# Antibody Fv variants against a Micromonosporaceae flavin reductase

Target, flavin reductase from Micromonosporaceae: MTRPHAPRRPHTPMRPSFRCRSCGAEWPCSPARLALLQLYEQDRPGLMIYLAAQLTRALQDLPTVHPTLLAGRIVYWVPRRPAP

Starting Fv: VH: EVQLVESGGGLVQPGGSLRLSCAASGFSVSNSSINWVRQAPGKGLEWVGEIFSLLGIVTTHYAESVKGRFTISRDDSKNSLYLQMNSLKTEDTAVYYCARIPIPSEGITDEREYMGPWGQGTTVTVSS VL: DIVMTQTPLSLSVTPGQPASISCKSSQSFSSKDDLAGFNWVLQKPGQSPQRLIYEVSKRDSGVPDRFSGSGSGTDFTLKISRVEAEDVGVYYCMQFRSRVTFGQGTKLEIK

A model of the two together, with the target as the first chain:
């Protein structure tokens, strides 16, 4: 018994608030983080390019938030790969 | 070890120019938030401006008291930052420090959670 | 900008006695990320500023146990349980929740 979904909104940031379009939490929300890690699983440089673009937008949209706090929120949530 | 070393201070007349340097070691200036802070004789600490650099993004911000006169720039080949000071006034007389603000992140290192380290400072005297 | 207001601006303490410094912010530090931007800095006579307390209450490496920080919202406190001669200097609260601002400083002297 599955009901058809309307197209799901992706977990992407709304502008200028930088809250998640789908769930309303500060972006990146937990679902967005998981989706990005899966999508870029074998492409860490691609993930960093994408997040750099989002950080650029966040710096413009949220000028009263210190840049290092935005960097922490937007970029530095990404787990480091453990050593082998 | 993370270190910051300021240099380039000196005596200059009002209306003159001076360039301060901040040489960094133990981290890359291209992935940092470096701030200039000054202290006039017998006074408190006053933020002057910032250069934030990460992932090819560079932004600068300035205190209203220096906006339009001071410019912060970065030289990656020397892992250094510069404070170009133009149209200097006597009220710009101070010891100038550069200091790093770490990016807060979960479970990394203590050095990522506070402003520091501070350099030793370089003295700028603006006097006739 | 966030205004940081320290009290007292000057403090004269008998060695071995406690000291307490208050810092009030013009805006509330309500989240964990906000509080990560609240710090205390010490400048000893003739020296550069040095890291003391970060994230409201965490001591920097080498800072003695007699220093403690606390607070939330708009009210923050630095306490020294037993003041020693080497604790003399000027104490600043500092925030980088937004653009960096400092309190006016509290000069600690020995009576």
């Amino acid at each position: 018994m599955t009901r058809p979904h309307a197209p799901r909104r992706p977990h992407t940031p709304m502008r200028p608030s930088f809250r998640c379009r789908s769930c309303g939490a500060e972006w990146p929300c937990s679902p967005a983080r998981l989706a990005l890690l899966q999508l870029y699983e074998q492409d860490r440089p691609g993930l960093m390019i994408y997040l750099a673009a989002q950080l650029t937008r966040a710096l413009q949209d949220l000028p009263t938030v210190h840049p290092t706090l935005l960097a922490g929120r937007i970029v530095y949530w990404v787990p480091r790969r453990p050593a082998p | 070890e993370v270190q910051l070393v300021e240099s380039g201070g000196g005596l200059v007349q009002p209306g003159g120019s001076l360039r301060l340097s901040c040489a960094a070691s133990g981290f890359s200036v291209s992935n940092s938030s470096i701030n200039w802070v000054r202290q006039a004789p017998g006074k408190g600490l006053e933020w002057v401006g910032e250069i934030f650099s990460l992932l090819g993004i560079v932004t600068t911000h300035y205190a209203e008291s220096v906006k339009g006169r001071f410019t912060i720039s970065r030289d990656d080949s020397k892992n250094s930052l510069y404070l170009q000071m133009n149209s200097l006034k006597t009220e710009d007389t101070a010891v100038y420090y550069c200091a790093r603000i770490p990016i807060p992140s979960e479970g990394i290192t203590d050095e990522r959670e506070y402003m520091g380290p501070w350099g030793q400072g370089t003295t700028v005297t603006v006097s006739s | 900008d966030i205004v940081m207001t320290q009290t007292p601006l000057s403090l004269s303490v008998t060695p071995g006695q406690p000291a307490s410094i208050s810092c009030k912010s013009s805006q509330s530090f309500s989240s964990k990320d906000d509080l990560a931007g609240f710090n205390w800095v010490l400048q000893k006579p003739g020296q550069s500023p040095q890291r003391l307390i970060y994230e409201v209450s965490k001591r920097d490496s080498g800072v003695p146990d007699r220093f403690s920080g606390s607070g939330s919202g708009t009210d923050f406190t630095l306490k020294i349980s037993r003041v020693e001669a080497e604790d003399v200097g000027v104490y600043y609260c500092m925030q980088f929740r937004s653009r960096v601002t400092f309190g006016q400083g509290t000069k600690l002297e020995i009576k």

All structures and outcomes here are predictions from models, and none has been checked by experiment.

## The CDR-H2 and CDR-H3 surface

The first mutant is H:p.Arg112Lys (H: and L: mark the binder's heavy and light chains, each numbered sequentially). This CDR-H3 arginine has no stable contact with the target. The mutant scores about level with the starting design, which remains the reference, the best design so far and the parent of the next mutant. Lysine also finds no lasting partner, probably explaining the indifference.

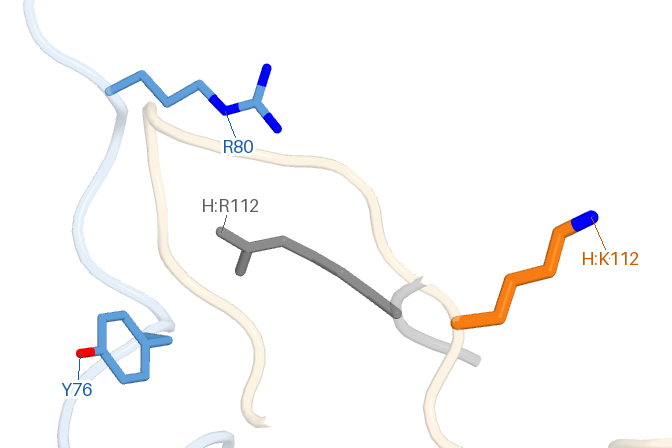
H:p.Arg112Lys with target Tyr76 and Arg80, showing the old side chain in gray, the new one in orange and target residues in blue. Dashes in these pictures mark polar contacts in a single prediction; the discussion ignores those that don't recur across predictions.

H:p.Ile103Leu alters a CDR-H3 residue that rests against target Thr68, Ala71 and Tyr76. It scores below the reference. The complex cannot be modelled reliably, so the new contacts are unknown, but moving the side chain's branch point may spoil a close fit.

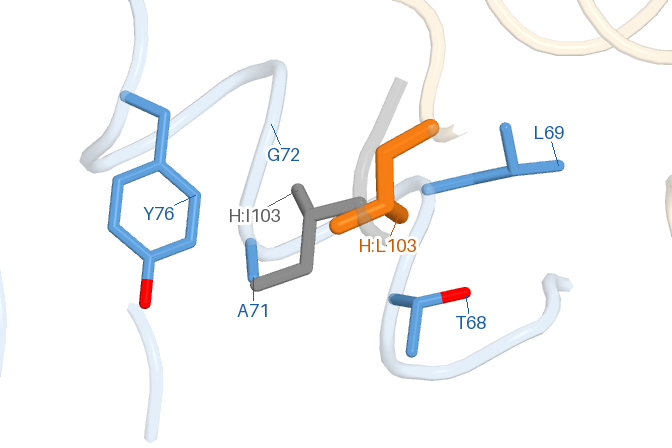
H:p.Ile103Leu with target Thr68, Ala71 and Tyr76.

In CDR-H2, H:p.Phe52Arg replaces a ring lying against target Pro67, Thr68 and Ala71. The substitution is computed to be strongly unfavorable. No dependable binding geometry emerges; a flexible, charged side chain is probably a poor cover for this largely nonpolar stretch of helix.

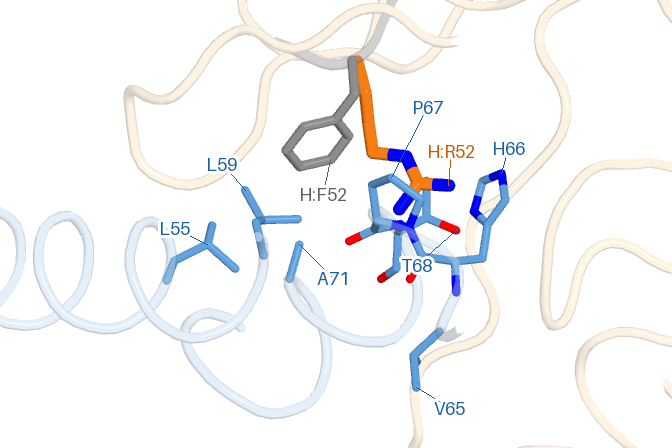
H:p.Phe52Arg, overlaid on the reference pose, with target Pro67, Thr68 and Ala71.

H:p.Glu50Ile removes a CDR-H2 glutamate that touches target His66 and hydrogen-bonds to it. The mutant underperforms in silico. Its placement is uncertain, but isoleucine's side chain cannot form that bond, a plausible cause.

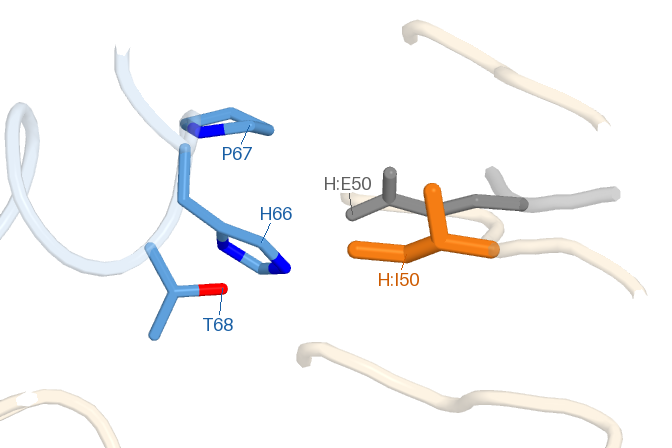
H:p.Glu50Ile with target His66, Pro67 and Thr68.

H:p.Ile103Val shortens the side chain spanning target Thr68, Ala71 and Tyr76. This scores below the reference. Valine keeps only the Tyr76 contact, suggesting that isoleucine's extra carbon is needed to reach the helix.

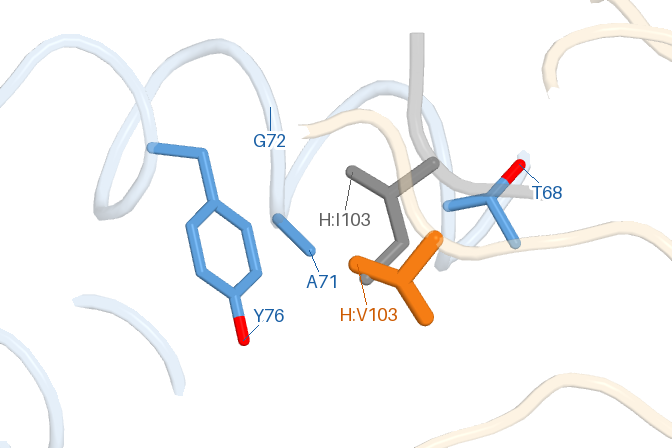
H:p.Ile103Val with target Thr68, Ala71 and Tyr76.

H:p.Ser33Thr + H:p.Ile103Thr changes the same isoleucine along with a CDR-H1 serine that grazes target His66 and Thr68. The pair is computed to be unfavorable, and its contacts are unresolved. A shorter, more polar residue at H:103 would be expected to pack less well, although neither substitution is tested alone.

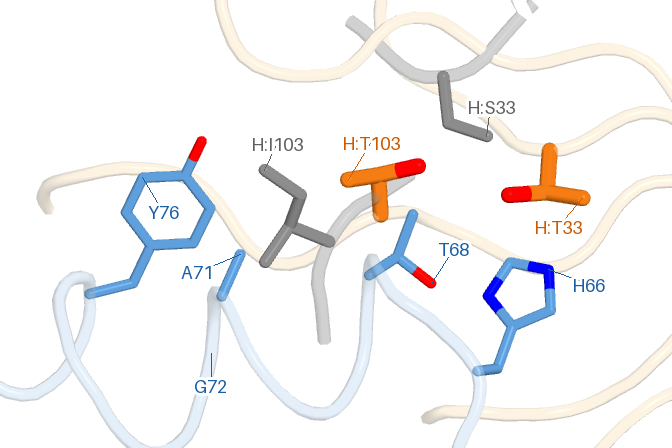
H:p.Ser33Thr + H:p.Ile103Thr with target His66, Thr68 and Tyr76.

In H:p.Ile34Met + H:p.Leu54Phe + H:p.Arg112Lys, only the CDR-H2 leucine starts with a steady partner, target Tyr76. The combination underperforms in silico and yields no trustworthy pose. Since the lysine alone makes little difference, suspicion falls on crowding by the new ring or on methionine disturbing the support for CDR-H1.

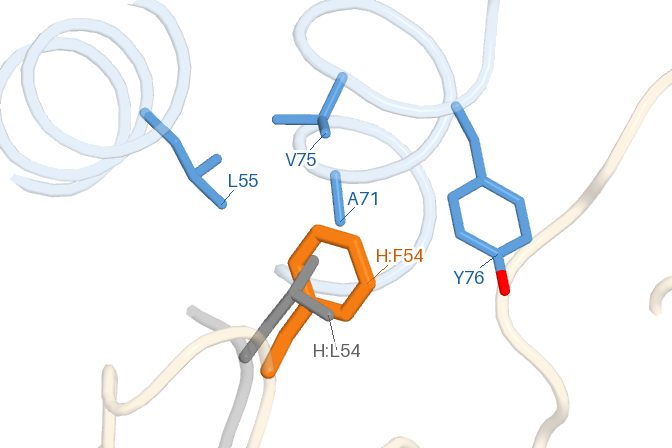
H:p.Leu54Phe with target Leu55, Val75 and Tyr76.

H:p.Glu50Ser + H:p.Ile57Lys replaces both the hydrogen-bond partner of target His66 and a CDR-H2 isoleucine lying on target Leu55 and Thr56. It scores far below the reference. With the pose in doubt, only chemistry offers reasons: serine may be too short to reach the histidine, and lysine brings charge to a mostly nonpolar contact.

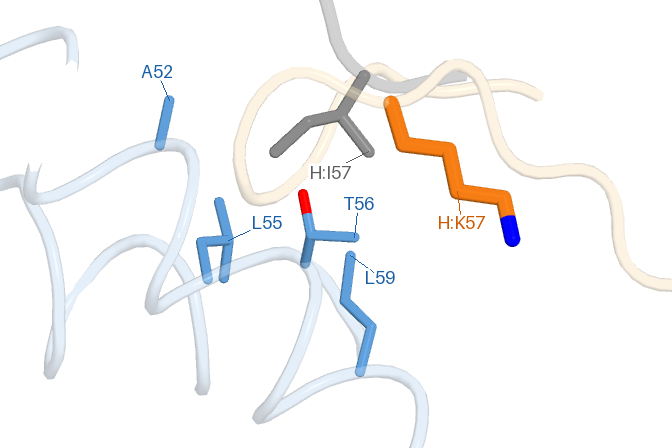
H:p.Ile57Lys, overlaid on the reference pose, with target Ala52, Leu55, Thr56 and Leu59.

## The light-chain loops and their heavy-chain neighbors

L:p.Asp33Arg reverses the charge of a CDR-L1 residue that only brushes target Leu69. It outperforms the reference in silico by a wide margin and takes its place. The arginine forms a salt bridge with target Glu26 and lies against target Arg73, while L:Ser98 gains a hydrogen bond to the backbone of target Thr64. The added pairing and packing apparently outweigh repulsion from nearby target Arg33 and Arg73.

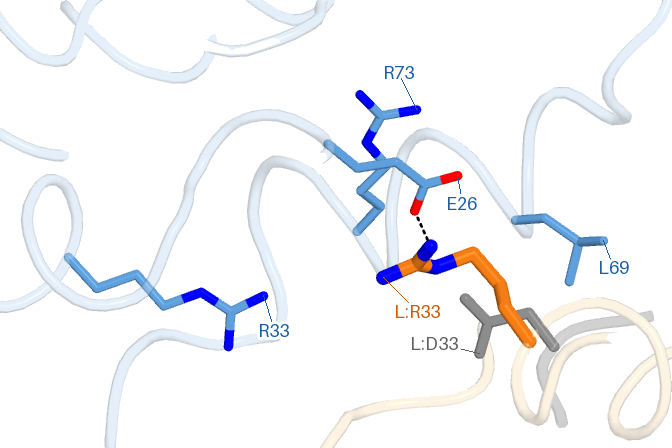
L:p.Asp33Arg with target Glu26, Arg33, Leu69 and Arg73.

H:p.Ser33Ala + L:p.Phe96Tyr alters the serine skimming target His66 and Thr68, and a CDR-L3 ring that now contacts target His66 and Leu69. The mutant scores above the reference, and both substitutions are carried forward. Tyrosine keeps the same partners, alanine only grazes target Thr68, and H:Glu50 loses a contact with target Pro67. These contacts do not explain the gain.

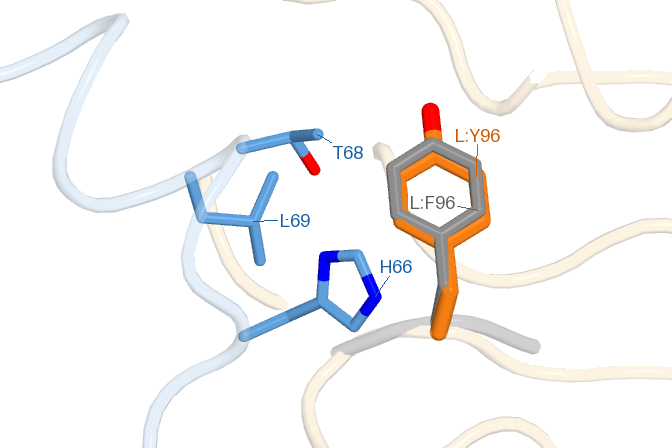
L:p.Phe96Tyr with target His66, Thr68 and Leu69.

Next comes L:p.Arg33Glu + L:p.Arg97Lys. L:Arg33 pairs with target Glu26 and touches target Leu69 and Arg73, while L:Arg97 shares a backbone hydrogen bond with target His66. The combination is computed to be unfavorable. Lysine preserves the backbone bond. Glutamate keeps the Leu69 contact and forms a salt bridge to target Arg73, but sits near the like-charged Glu26, and H:Glu106 loses touch with target Gly72. The charge reversal seems the likelier cause.

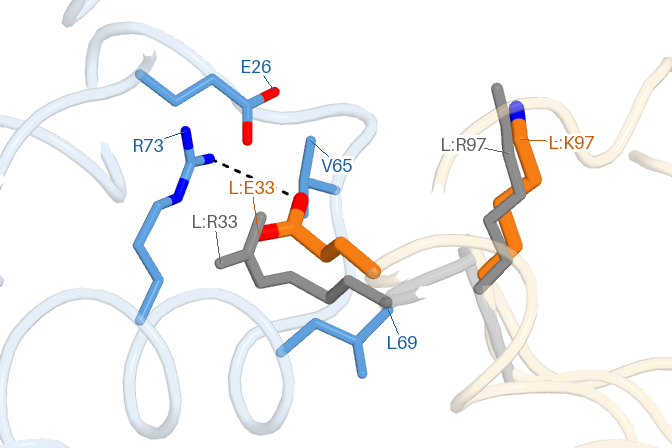
L:p.Arg33Glu + L:p.Arg97Lys with target Glu26, Val65, Leu69 and Arg73.

H:p.Glu50Tyr + H:p.Glu106Arg + L:p.Arg99Lys spans both chains. H:Glu50 bonds to target His66, and L:Arg99 has no regular target partner. H:Glu106, in CDR-H3, forms a salt bridge with target Arg33, makes a backbone hydrogen bond with target Tyr76, and touches target Gly72, Arg73 and Trp77. The mutant scores far below the reference and cannot be placed with confidence. Arginine at H:106 could repel the target's arginines, but losing the glutamate at H:50 might suffice.

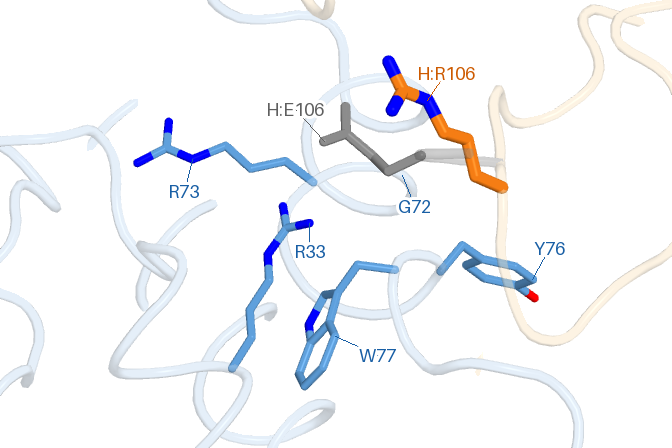
H:p.Glu106Arg with target Arg33, Arg73, Tyr76 and Trp77.

H:p.Ile103Phe + L:p.Arg33Val + L:p.Tyr96Ile replaces the isoleucine on target Thr68, Ala71 and Tyr76, the arginine paired with target Glu26, and the ring on target His66 and Leu69. It underperforms in silico. Phenylalanine retains the H:103 partners, but valine touches only Leu69, and L:Ile96 hardly reaches His66 or Leu69. Also lost are the contacts of H:Ile101, H:Glu106 and L:Ser98 with target His66, Gly72 and Thr64, respectively. The smaller light-chain residues are plausibly responsible, leaving the phenylalanine's own effect unknown.

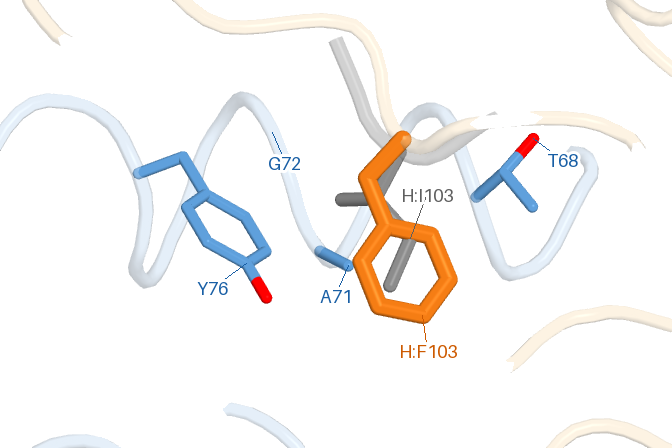
H:p.Ile103Phe with target Thr68, Ala71 and Tyr76.

L:p.Arg33Asp restores the starting residue where arginine engages target Glu26, Leu69 and Arg73. This is computed to be strongly unfavorable. Aspartate gives up those interactions and puts negative charge near Glu26, while H:Glu106 parts from target Gly72 and L:Tyr96 from target Leu69. Glutamate's milder loss, seen alongside another substitution, may reflect its ability to reach target Arg73.

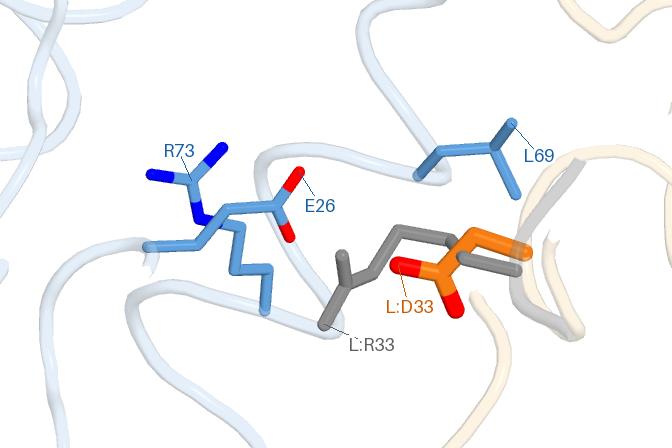
L:p.Arg33Asp with target Glu26, Leu69 and Arg73.

## Around target His66 and the interface rim

H:p.Glu50Tyr, now on its own, exchanges the hydrogen-bond partner of target His66 for an aromatic residue. The mutant scores far below the reference. Tyrosine lies against target His66 and Pro67, and H:Thr59 also reaches that proline, but the hydrogen bond is gone. Extra packing apparently cannot replace the carboxylate, consistent with the isoleucine and serine mutants at this position.

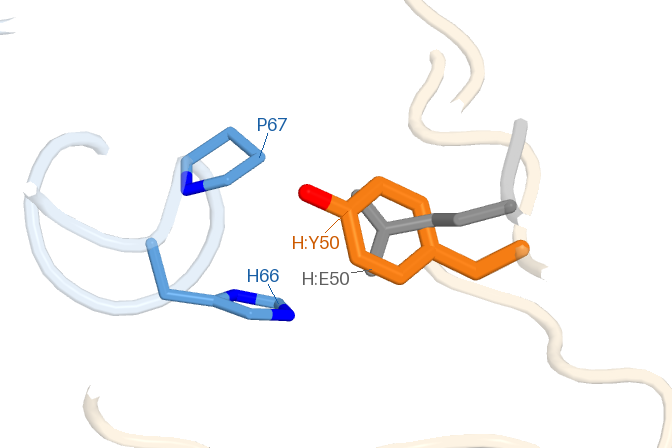
H:p.Glu50Tyr with target His66 and Pro67.

H:p.Gly116Ala + L:p.Asp34Glu + L:p.Tyr96Phe changes CDR-H3 and CDR-L1 residues that lack stable target contacts, plus the ring on target His66 and Leu69. It outperforms the reference in silico, and all three substitutions are kept. Alanine and glutamate remain out of steady contact, and phenylalanine keeps the ring's partners. Elsewhere, H:Ser105 now touches target Tyr76 and hydrogen-bonds to target Arg80, which also forms a salt bridge with H:Glu113, while H:Glu106 leaves target Gly72. An indirect adjustment of CDR-H3 may underlie the gain, but no single substitution can be credited.

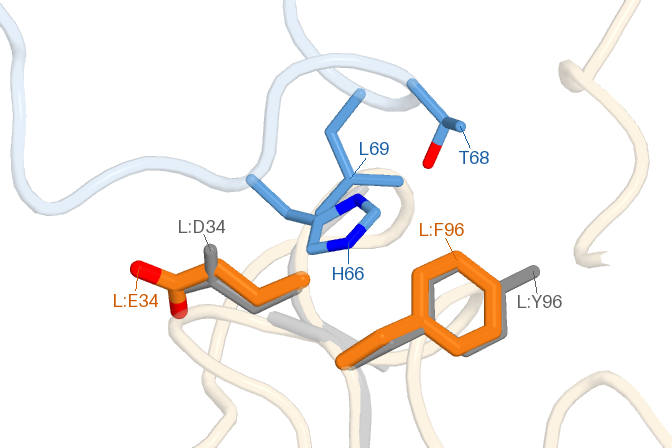
L:p.Asp34Glu + L:p.Tyr96Phe with target His66, Thr68 and Leu69.

H:p.Ile101Val + L:p.Arg33Asp + L:p.Ser98Ala alters a CDR-H3 isoleucine on target His66 and Thr68, the arginine engaging target Glu26 and Arg73, and the serine bonded to the backbone of target Thr64. It scores below the reference. Valine keeps only Thr68, aspartate again faces Glu26, and alanine merely brushes Thr64 and His66. H:Glu106 also loses its backbone bond to target Tyr76. The aspartate probably contributes, though the contacts do not explain why this drop is smaller than when it enters the previous reference alone.

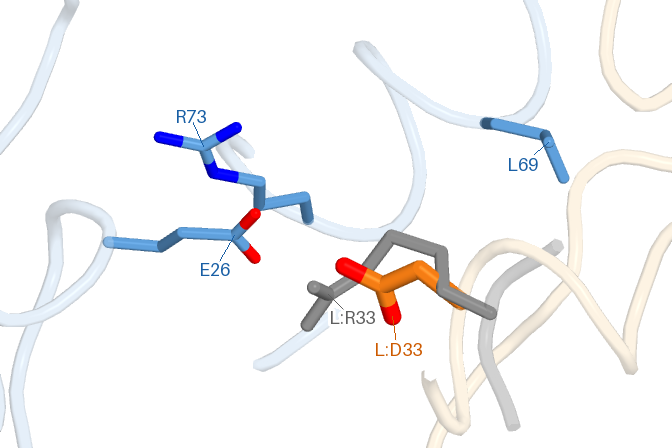
L:p.Arg33Asp with target Glu26, Leu69 and Arg73.

## The interface as a whole

The best design overall carries H:p.Ser33Ala + H:p.Gly116Ala + L:p.Asp33Arg + L:p.Asp34Glu relative to the start. It scores far above the starting Fv, and its interface is predicted with confidence.

Final Fv: VH: EVQLVESGGGLVQPGGSLRLSCAASGFSVSNSAINWVRQAPGKGLEWVGEIFSLLGIVTTHYAESVKGRFTISRDDSKNSLYLQMNSLKTEDTAVYYCARIPIPSEGITDEREYMAPWGQGTTVTVSS VL: DIVMTQTPLSLSVTPGQPASISCKSSQSFSSKRELAGFNWVLQKPGQSPQRLIYEVSKRDSGVPDRFSGSGSGTDFTLKISRVEAEDVGVYYCMQFRSRVTFGQGTKLEIK

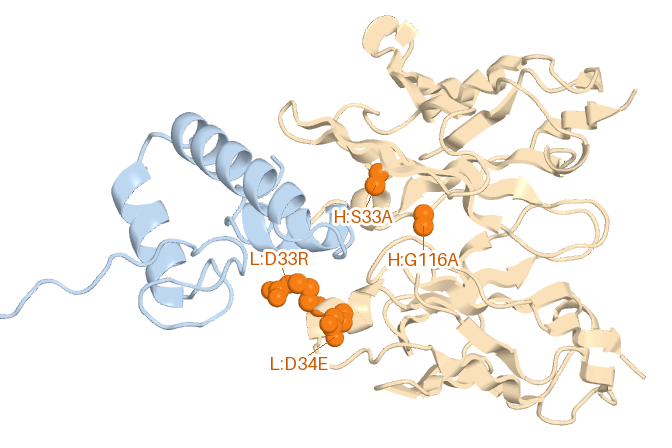
The final complex, with the target in pale blue, the binder in pale orange and side chains that differ from the start as orange spheres.

The predictions favor a nonpolar center flanked by specific polar partners. The clearest preferences are arginine at L:33, pairing with target Glu26; glutamate at H:50, hydrogen-bonding to target His66; and phenylalanine at H:52, covering target Leu55, Pro67, Thr68 and Ala71. At H:103, isoleucine is preferred to leucine or valine for spanning target Thr68, Ala71 and Tyr76.

Support for other positions comes only from combined substitutions or modelled contacts. It points to aliphatic residues at H:54, H:55, H:57 and H:101, and to phenylalanine or tyrosine at L:96. At the rim, the models place glutamates at H:106 and H:113 opposite target Arg33 and Arg80, with hydrogen bonds from H:Ser105, L:Ser98 and the backbone of L:Arg97.

For predicted binding, the changes to avoid are an acidic residue at L:33, loss of the H:50 carboxylate even in exchange for more packing, positive charge on the nonpolar face of CDR-H2, and shorter side chains where H:Ile103 or the L:96 ring meets the target.